Researcher: The target is a cyanobacterial barstar, an inhibitor of the ribonuclease barnase: MDKLLAIFKGELSPGLYKVTTEVNIDELSSLCKEYGFQFFYINGNDVATKAEFFQASAQTMNFPDYFGNNWDAFSDCIDDLSWLSADGYILLYTQPDNFANNDPSEWSIALDIFQEVLESWRETDTPMYVLLRTDSLALDTLEVL

The starting design is a 66-residue minibinder: FLERVEEAIASGRASKDLKRKYRLLRRSLRRLENMGDDPENRENRENLRRFIERIRRTIREMMEEL

Predicted complex (target, then binder):
């Protein structure tokens, strides 16, 4: 949790991170509310397939009812988020191992999209963070918090 | 409409957010143009049209603030 506080101090660059320590979800949610961030949470225990990933994403990020349940539509929606204006966005995705192990090829697409979308958000004045909480998924190219 | 947005971008009057929404709009329009008329794509085309309309509305609102 102490490393995550850097987000709210403006001391951590927006982007995609691997988190290997326990995250207090209620505390993170409260901090987001305090600092004007939108907080999104995906519990990966419920997500093993692409369809389940789209359902969880649409639910937590409140995707519009025209979300088409495909990767292009997912990319468009997470690039947009205009229905949820905020001073910043944090997506916490715990246990992504479940999706990554069950369907590695679709997980690879999800990961590529996260990286592309976060680069797009980095060009704005609104920071976005995607935090992948995992002990065992390698993700060697990601900075660890 | 698009010409006015492009002029705002070229003149340096557009915010980073407006430029980003414009890029998103252009990408979506190209995707719509490239979709076929196949019945299997009908729902996806309609969903994409609705997304495009929302982005157009957002850009219009941003342009009104200039």
């Amino acid at each position: 949790m102490d490393k995550l506080l850097a987000i709210f101090k403006g001391e951590l660059s927006p982007g995609l991170y691997k988190v290997t320590t326990e995250v207090n979800i209620d505390e993170l949610s409260s901090l987001c509310k305090e600092y004007g961030f939108q907080f999104f949470y995906i519990n990966g225990n419920d997500v093993a397939t692409k369809a389940e990933f789209f359902q969880a994403s649409a639910q937590t990020m409140n995707f519009p009812d025209y979300f088409g349940n495909n990767w292009d539509a997912f990319s468009d929606c997470i690039d947009d988020l205009s229905w949820l204006s905020a001073d910043g966005y944090i997506l916490l995705y715990t246990q992504p191992d479940n999706f990554a192990n069950n369907d590695p090829s679709e997980w690879s697409i999800a990961l590529d999209i996260f990286q592309e979308v976060l680069e797009s958000w980095r060009e704005t004045d609104t920071p976005m963070y995607v935090l992948l909480r995992t002990d065992s998924l390698a993700l060697d190219t990601l900075e660890v918090l | 409409f698009l010409e006015r947005v492009e002029e705002a971008i070229a003149s340096g009057r557009a915010s980073k957010d407006l430029k980003r929404k414009y890029r998103l709009l252009r990408r979506s329009l190209r995707r719509l143009e490239n979709m076929g008329d196949d019945p299997e794509n009908r729902e996806n085309r309609e969903n994409l049209r609705r997304f495009i309309e929302r982005i157009r509305r957002t850009i219009r609102e941003m342009m009104e603030e200039l």

Which part of the target are we looking at?

Modeller: An acidic patch. The target's helices contribute D72, S75, D76, D79, D80, S120, W121 and E123, and its loops add D65, Y66, G68, N70, S82, W83, T124 and D125. Every structure and outcome here is computed, not measured. Each mutant is compared with the template, meaning the best design so far. The starting design has no reliable pose on the target, so we can't say what its residues touch.

Researcher: Were the binder to carry N44->E and T58->D, both in its helix 3, how would it fare?

Modeller: Likely worse than the template, and still without a dependable pose. Two extra carboxylates may be unwelcome near an acidic surface, but no contacts support that guess.

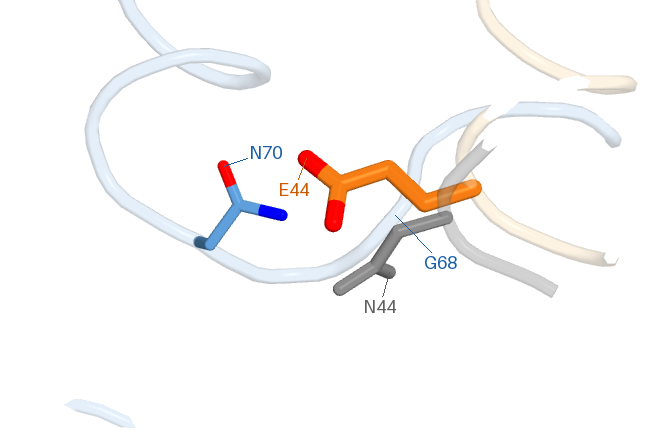
Binder change N44->E near target G68 and N70, with the old side chain gray, the new one orange and target residues blue. These views use one predicted model apiece and draw its polar contacts as dashes; the discussion ignores those that don't recur across predictions.

Researcher: How does R27->Y in helix 2, together with N44->H, change affinity?

Modeller: It probably lowers it. The placement stays uncertain. Losing a positive charge could matter against this target, though the two changes can't be separated.

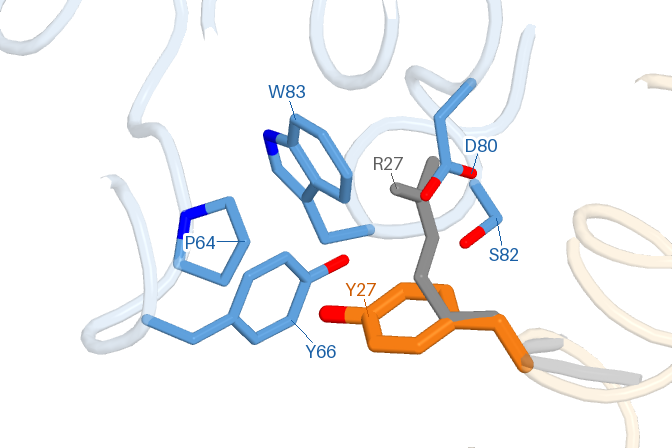
Binder change R27->Y, with the old binder overlaid on the new pose, near target Y66, D80, S82 and W83.

Researcher: Quick check on R50->M with F51->I, neighbours in helix 3: gain, loss or wash?

Modeller: A predicted loss. The mutant gives up a charge and an aromatic ring at once, and with no trustworthy pose I can't tell which matters.

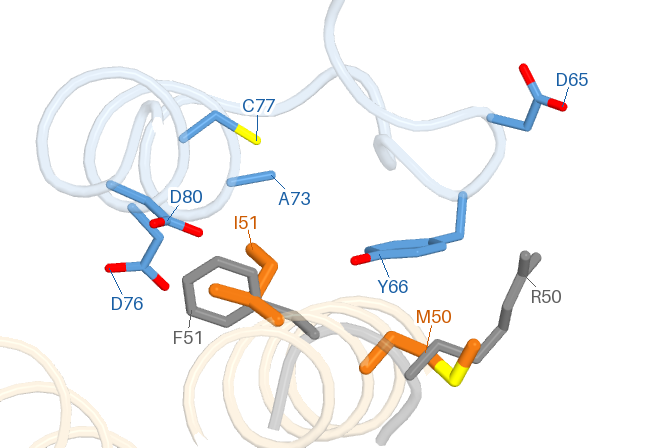
Binder changes R50->M and F51->I near target D65, Y66, D76 and D80.

Researcher: Do K16->R in helix 2 and L48->K in helix 3 hurt binding?

Modeller: Yes, they are expected to, and the binder remains unplaced. The pair adds a positive charge, so charge alone doesn't seem to be enough.

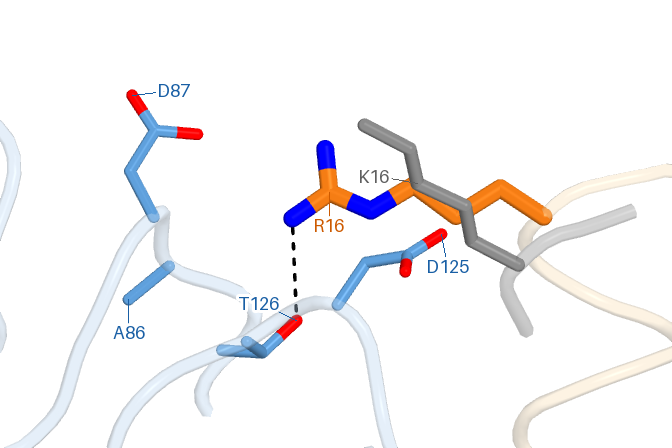
Binder change K16->R, with the old binder overlaid on the new pose, near target D87, D125 and T126.

Researcher: How would the binder fare with just R31->N, in helix 2?

Modeller: Likely worse. This isolates one arginine, and a short neutral amide may be a poor substitute when the target offers so many carboxylates. The pose is too doubtful to confirm that.

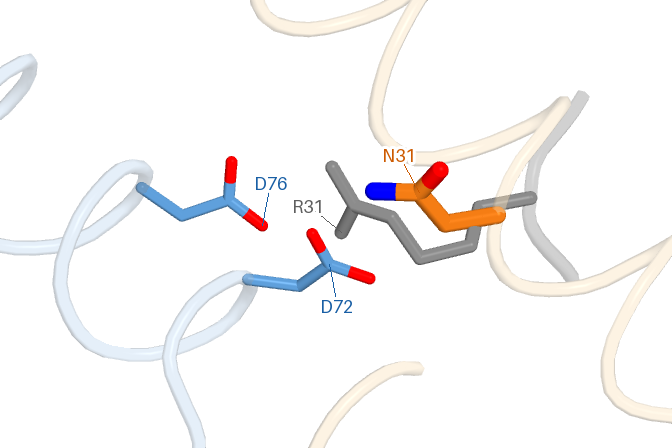
Binder change R31->N near target D72 and D76.

Researcher: What do L24->I in helix 2 and N44->K do to affinity?

Modeller: They probably reduce it. Isoleucine suits a helix less well than leucine, but there is no credible interface to explain the result.

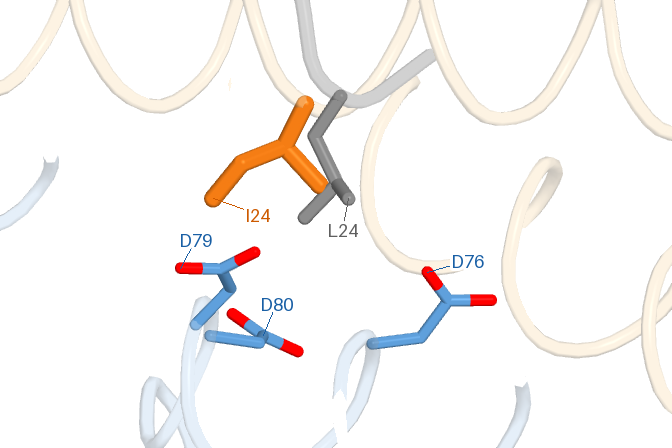
Binder change L24->I near target D76, D79 and D80.

Researcher: S28->K in helix 2 with R54->L in helix 3: gain, loss or wash?

Modeller: A loss, by the prediction. Net charge is unchanged, and the binder still finds no convincing position, so the cause is open.

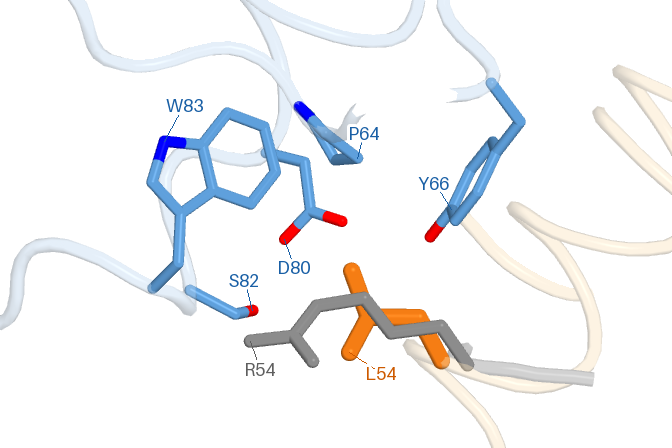
Binder change R54->L near target Y66, D80, S82 and W83.

Researcher: Does L48->Y on its own hurt?

Modeller: No, predicted binding is essentially unchanged. The larger ring seems tolerated but doesn't settle the pose. The starting design remains the template.

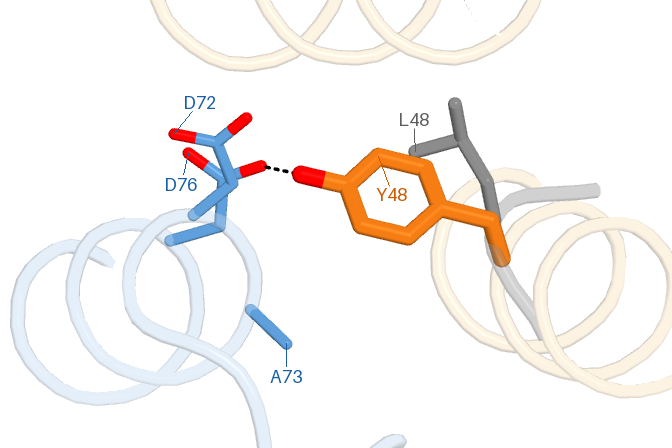
Binder change L48->Y near target D72, A73 and D76.

Researcher: How would it fare with R54->H and T58->V, one turn apart in helix 3?

Modeller: Likely far better, and a confident pose appears. Binder H54 rests against target Y66 and hydrogen-bonds to D80 and S82, while V58 only grazes S82. Histidine offers a flat ring with polar nitrogens, which plausibly suits a spot where an aromatic residue adjoins hydrogen-bonding groups. Neither change is tested alone, so they share the credit. Both go into the template.

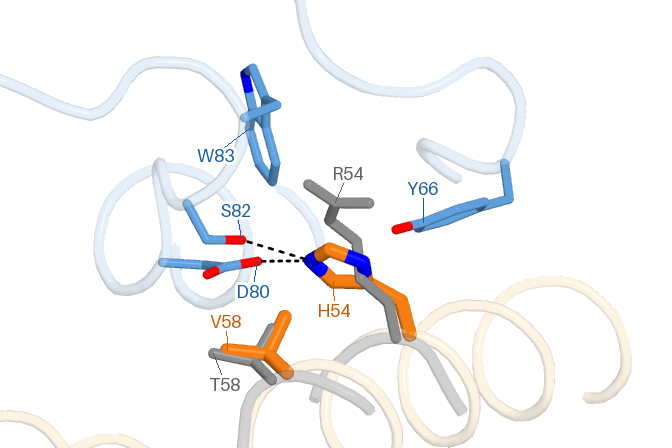
Binder changes R54->H and T58->V near target Y66, D80, S82 and W83.

Researcher: Binder L24 lies against target D76, D79 and D80, and H54 has the contacts you just described. How do L24->H and H54->F change affinity?

Modeller: They probably lower it sharply, and the pose becomes unreliable again. Phenylalanine keeps a ring but can't make the hydrogen bonds to D80 and S82. That may be the cause, although histidine at 24 could also fit badly.

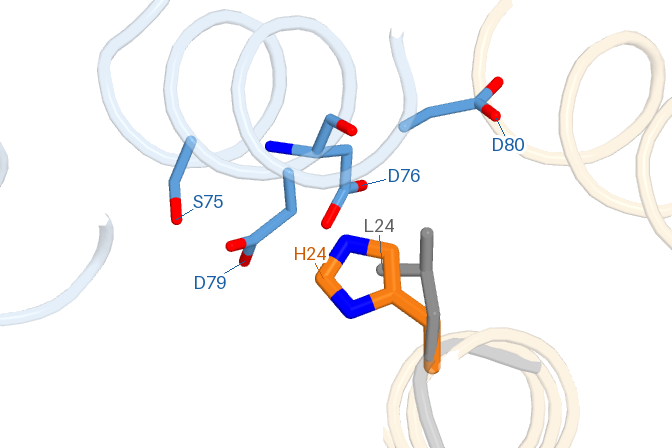
Binder change L24->H, overlaid on the earlier design's pose, near target S75, D76, D79 and D80.

Researcher: Binder F51 packs against target Y66, D76 and D80. Is F51->Y a gain, loss or wash?

Modeller: A predicted wash. Tyrosine keeps all three contacts and adds a hydrogen bond to D80, and binder H54 now touches target W83. However, binder L24 loses touch with D76, and I55 with D80. The gains and losses may cancel, and the template keeps F51.

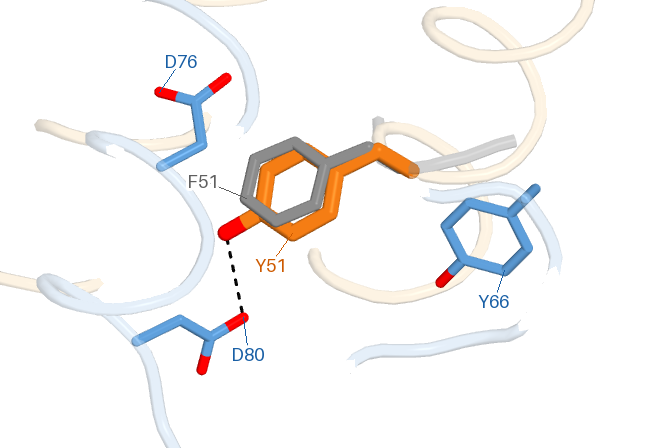
Binder change F51->Y near target Y66, D76 and D80.

Researcher: In helix 2, binder R20 hydrogen-bonds to the backbone of target D79 and leans on S120, W121 and T124. Binder K21 forms a salt bridge with D80. Do R20->Y and K21->R hurt?

Modeller: No, they are predicted to help, and both join the template. Y20 keeps the backbone bond and the contacts with S120 and T124, but loses W121. R21 keeps the salt bridge, and also packs against D80 and hydrogen-bonds to its backbone. Arginine's broad guanidinium group can donate several hydrogen bonds, which may explain the gain, though the pair isn't separated. There are apparent costs too: binder L24 leaves D76 and D80, R31 stops packing against D72, and binder D17 comes close to the like charge of target D125.

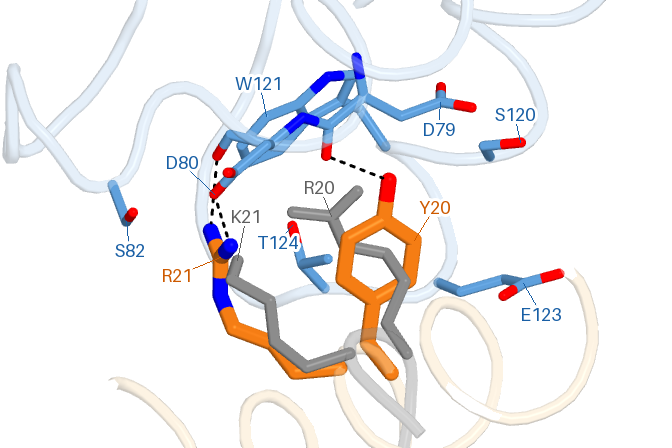
Binder changes R20->Y and K21->R near target D79, D80, S120, W121 and T124.

Researcher: Binder K16 touches target T124 and pairs with D125, and F51 still sits against Y66, D76 and D80. How would K16->Y with F51->Q fare?

Modeller: Likely far worse, with no dependable pose left. The mutant removes the charge that pairs with D125 and the ring that packs against Y66. Either loss could be responsible, or both.

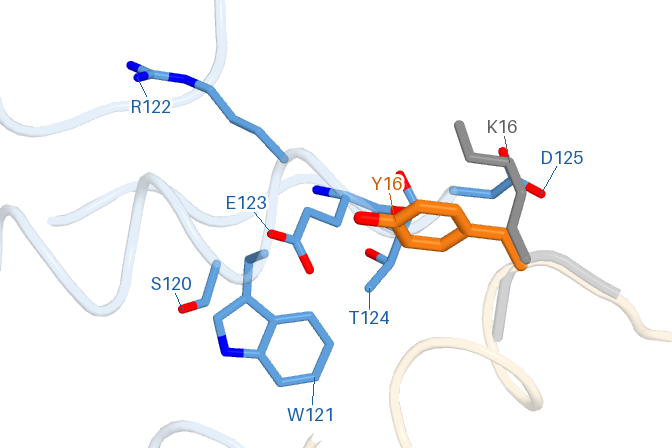
Binder change K16->Y, overlaid on the earlier design's pose, near target E123, T124 and D125.

Researcher: Take K16 again, with those same contacts, and L48, which only brushes target D76. How do K16->R and L48->M change affinity?

Modeller: They probably lower it. R16 keeps T124 and the D125 salt bridge, and adds hydrogen bonds to the backbone of target R122 and E123. M48 stays as marginal as leucine. Binder R31 regains its packing against D72, while V58 slips off S82. These contacts don't explain the drop. Both mutants containing R16 fare worse, but each also changes position 48.

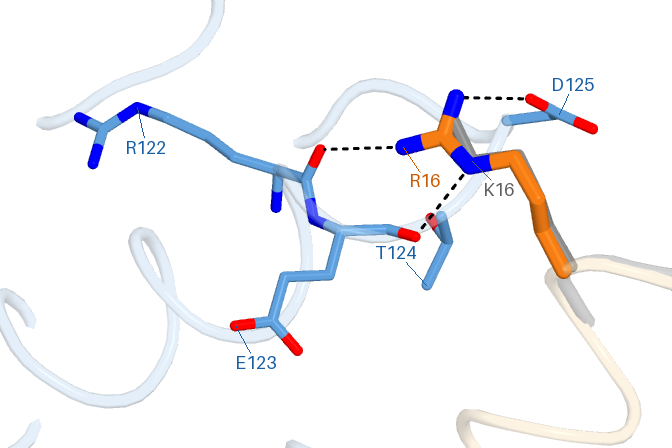
Binder change K16->R near target R122, E123, T124 and D125.

Researcher: Binder D17, in helix 2, sits near target D125, negative beside negative. D17->L: gain, loss or wash?

Modeller: A predicted loss. The repulsion goes, L17 packs against T124, and binder Y20 gains packing and a hydrogen bond with D79. But binder R21 picks up target S82 while losing both its salt bridge and its backbone bond to D80. One reading is that D17, a turn away, helps hold R21 in place, and that the grip on D80 is worth more than relief from the repulsion.

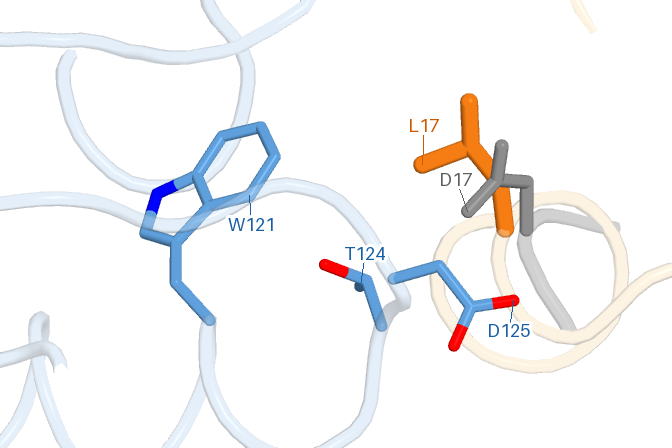
Binder change D17->L near target W121, T124 and D125.

Researcher: Binder Y20 bonds to the backbone of target D79 and touches S120 and T124. Does Y20->K hurt?

Modeller: No, it is expected to help, and it becomes the template. K20 keeps the backbone bond, adds a salt bridge to D79, hydrogen-bonds to S120 and packs against D79, W121 and T124. Elsewhere, binder L24 returns to D80, R31 packs against D72, and D17 is no longer close to D125. The original arginine was also positive but made no salt bridge here, so lysine's slim, flexible chain may be what brings the charge to D79.

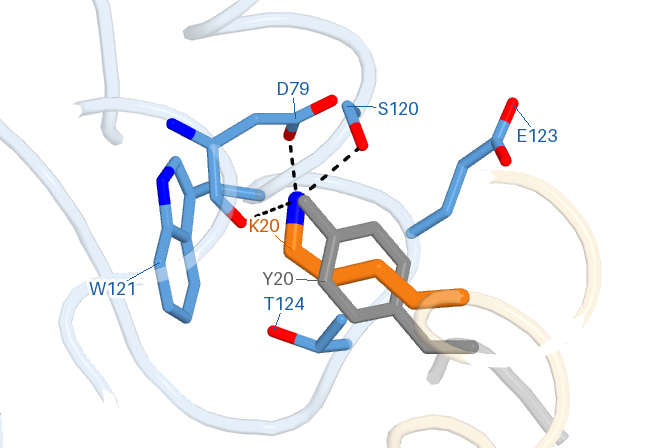
Binder change Y20->K near target D79, S120, W121, E123 and T124.

Researcher: Which design is best overall?

Modeller: That one, which differs from the start by R20->K, K21->R, R54->H and T58->V. It has a confident interface and is predicted to bind far better than the starting design: FLERVEEAIASGRASKDLKKRYRLLRRSLRRLENMGDDPENRENRENLRRFIEHIRRVIREMMEEL

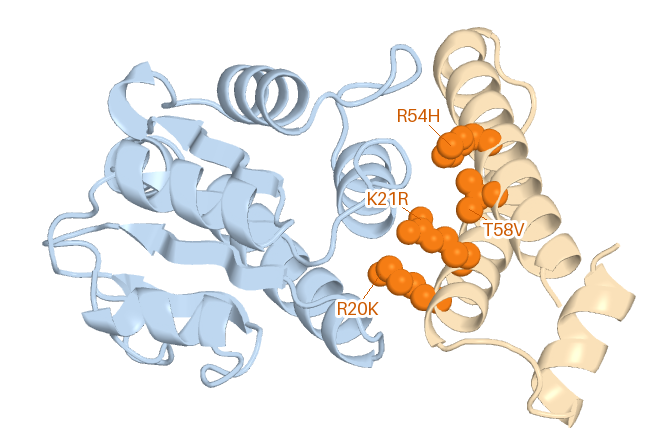
The final complex, with the target pale blue, the binder pale orange and side chains that differ from the start as orange spheres.

Researcher: So what does this target want from a binder?

Modeller: The predictions favor long, positive side chains along binder helix 2, each meeting a target carboxylate. K16 pairs with D125, K20 with D79, R21 with D80, R23 with E123, R27 with D76 and D79, and R31 with D72 and D76. Among them, L24 packs against D79 and D80.

On binder helix 3, they favor rings and packing around target Y66 and D80. Position 51 takes phenylalanine or tyrosine about equally well. Position 54 does best with histidine, which bonds to D80 and S82 and comes paired with V58. Binder N47 and R50 also rest on Y66, R50 pairs with D65, and I55 touches D80.

They argue against removing the charge at 31 or loosening R21's hold on D80. Losing the charge at 16, the ring at 51 or the polar ring at 54 also looks risky, though each is seen only alongside another change. An extra hydrogen bond or one less repulsion doesn't guarantee a predicted gain, so judge each change by what happens to the neighbouring contacts as well.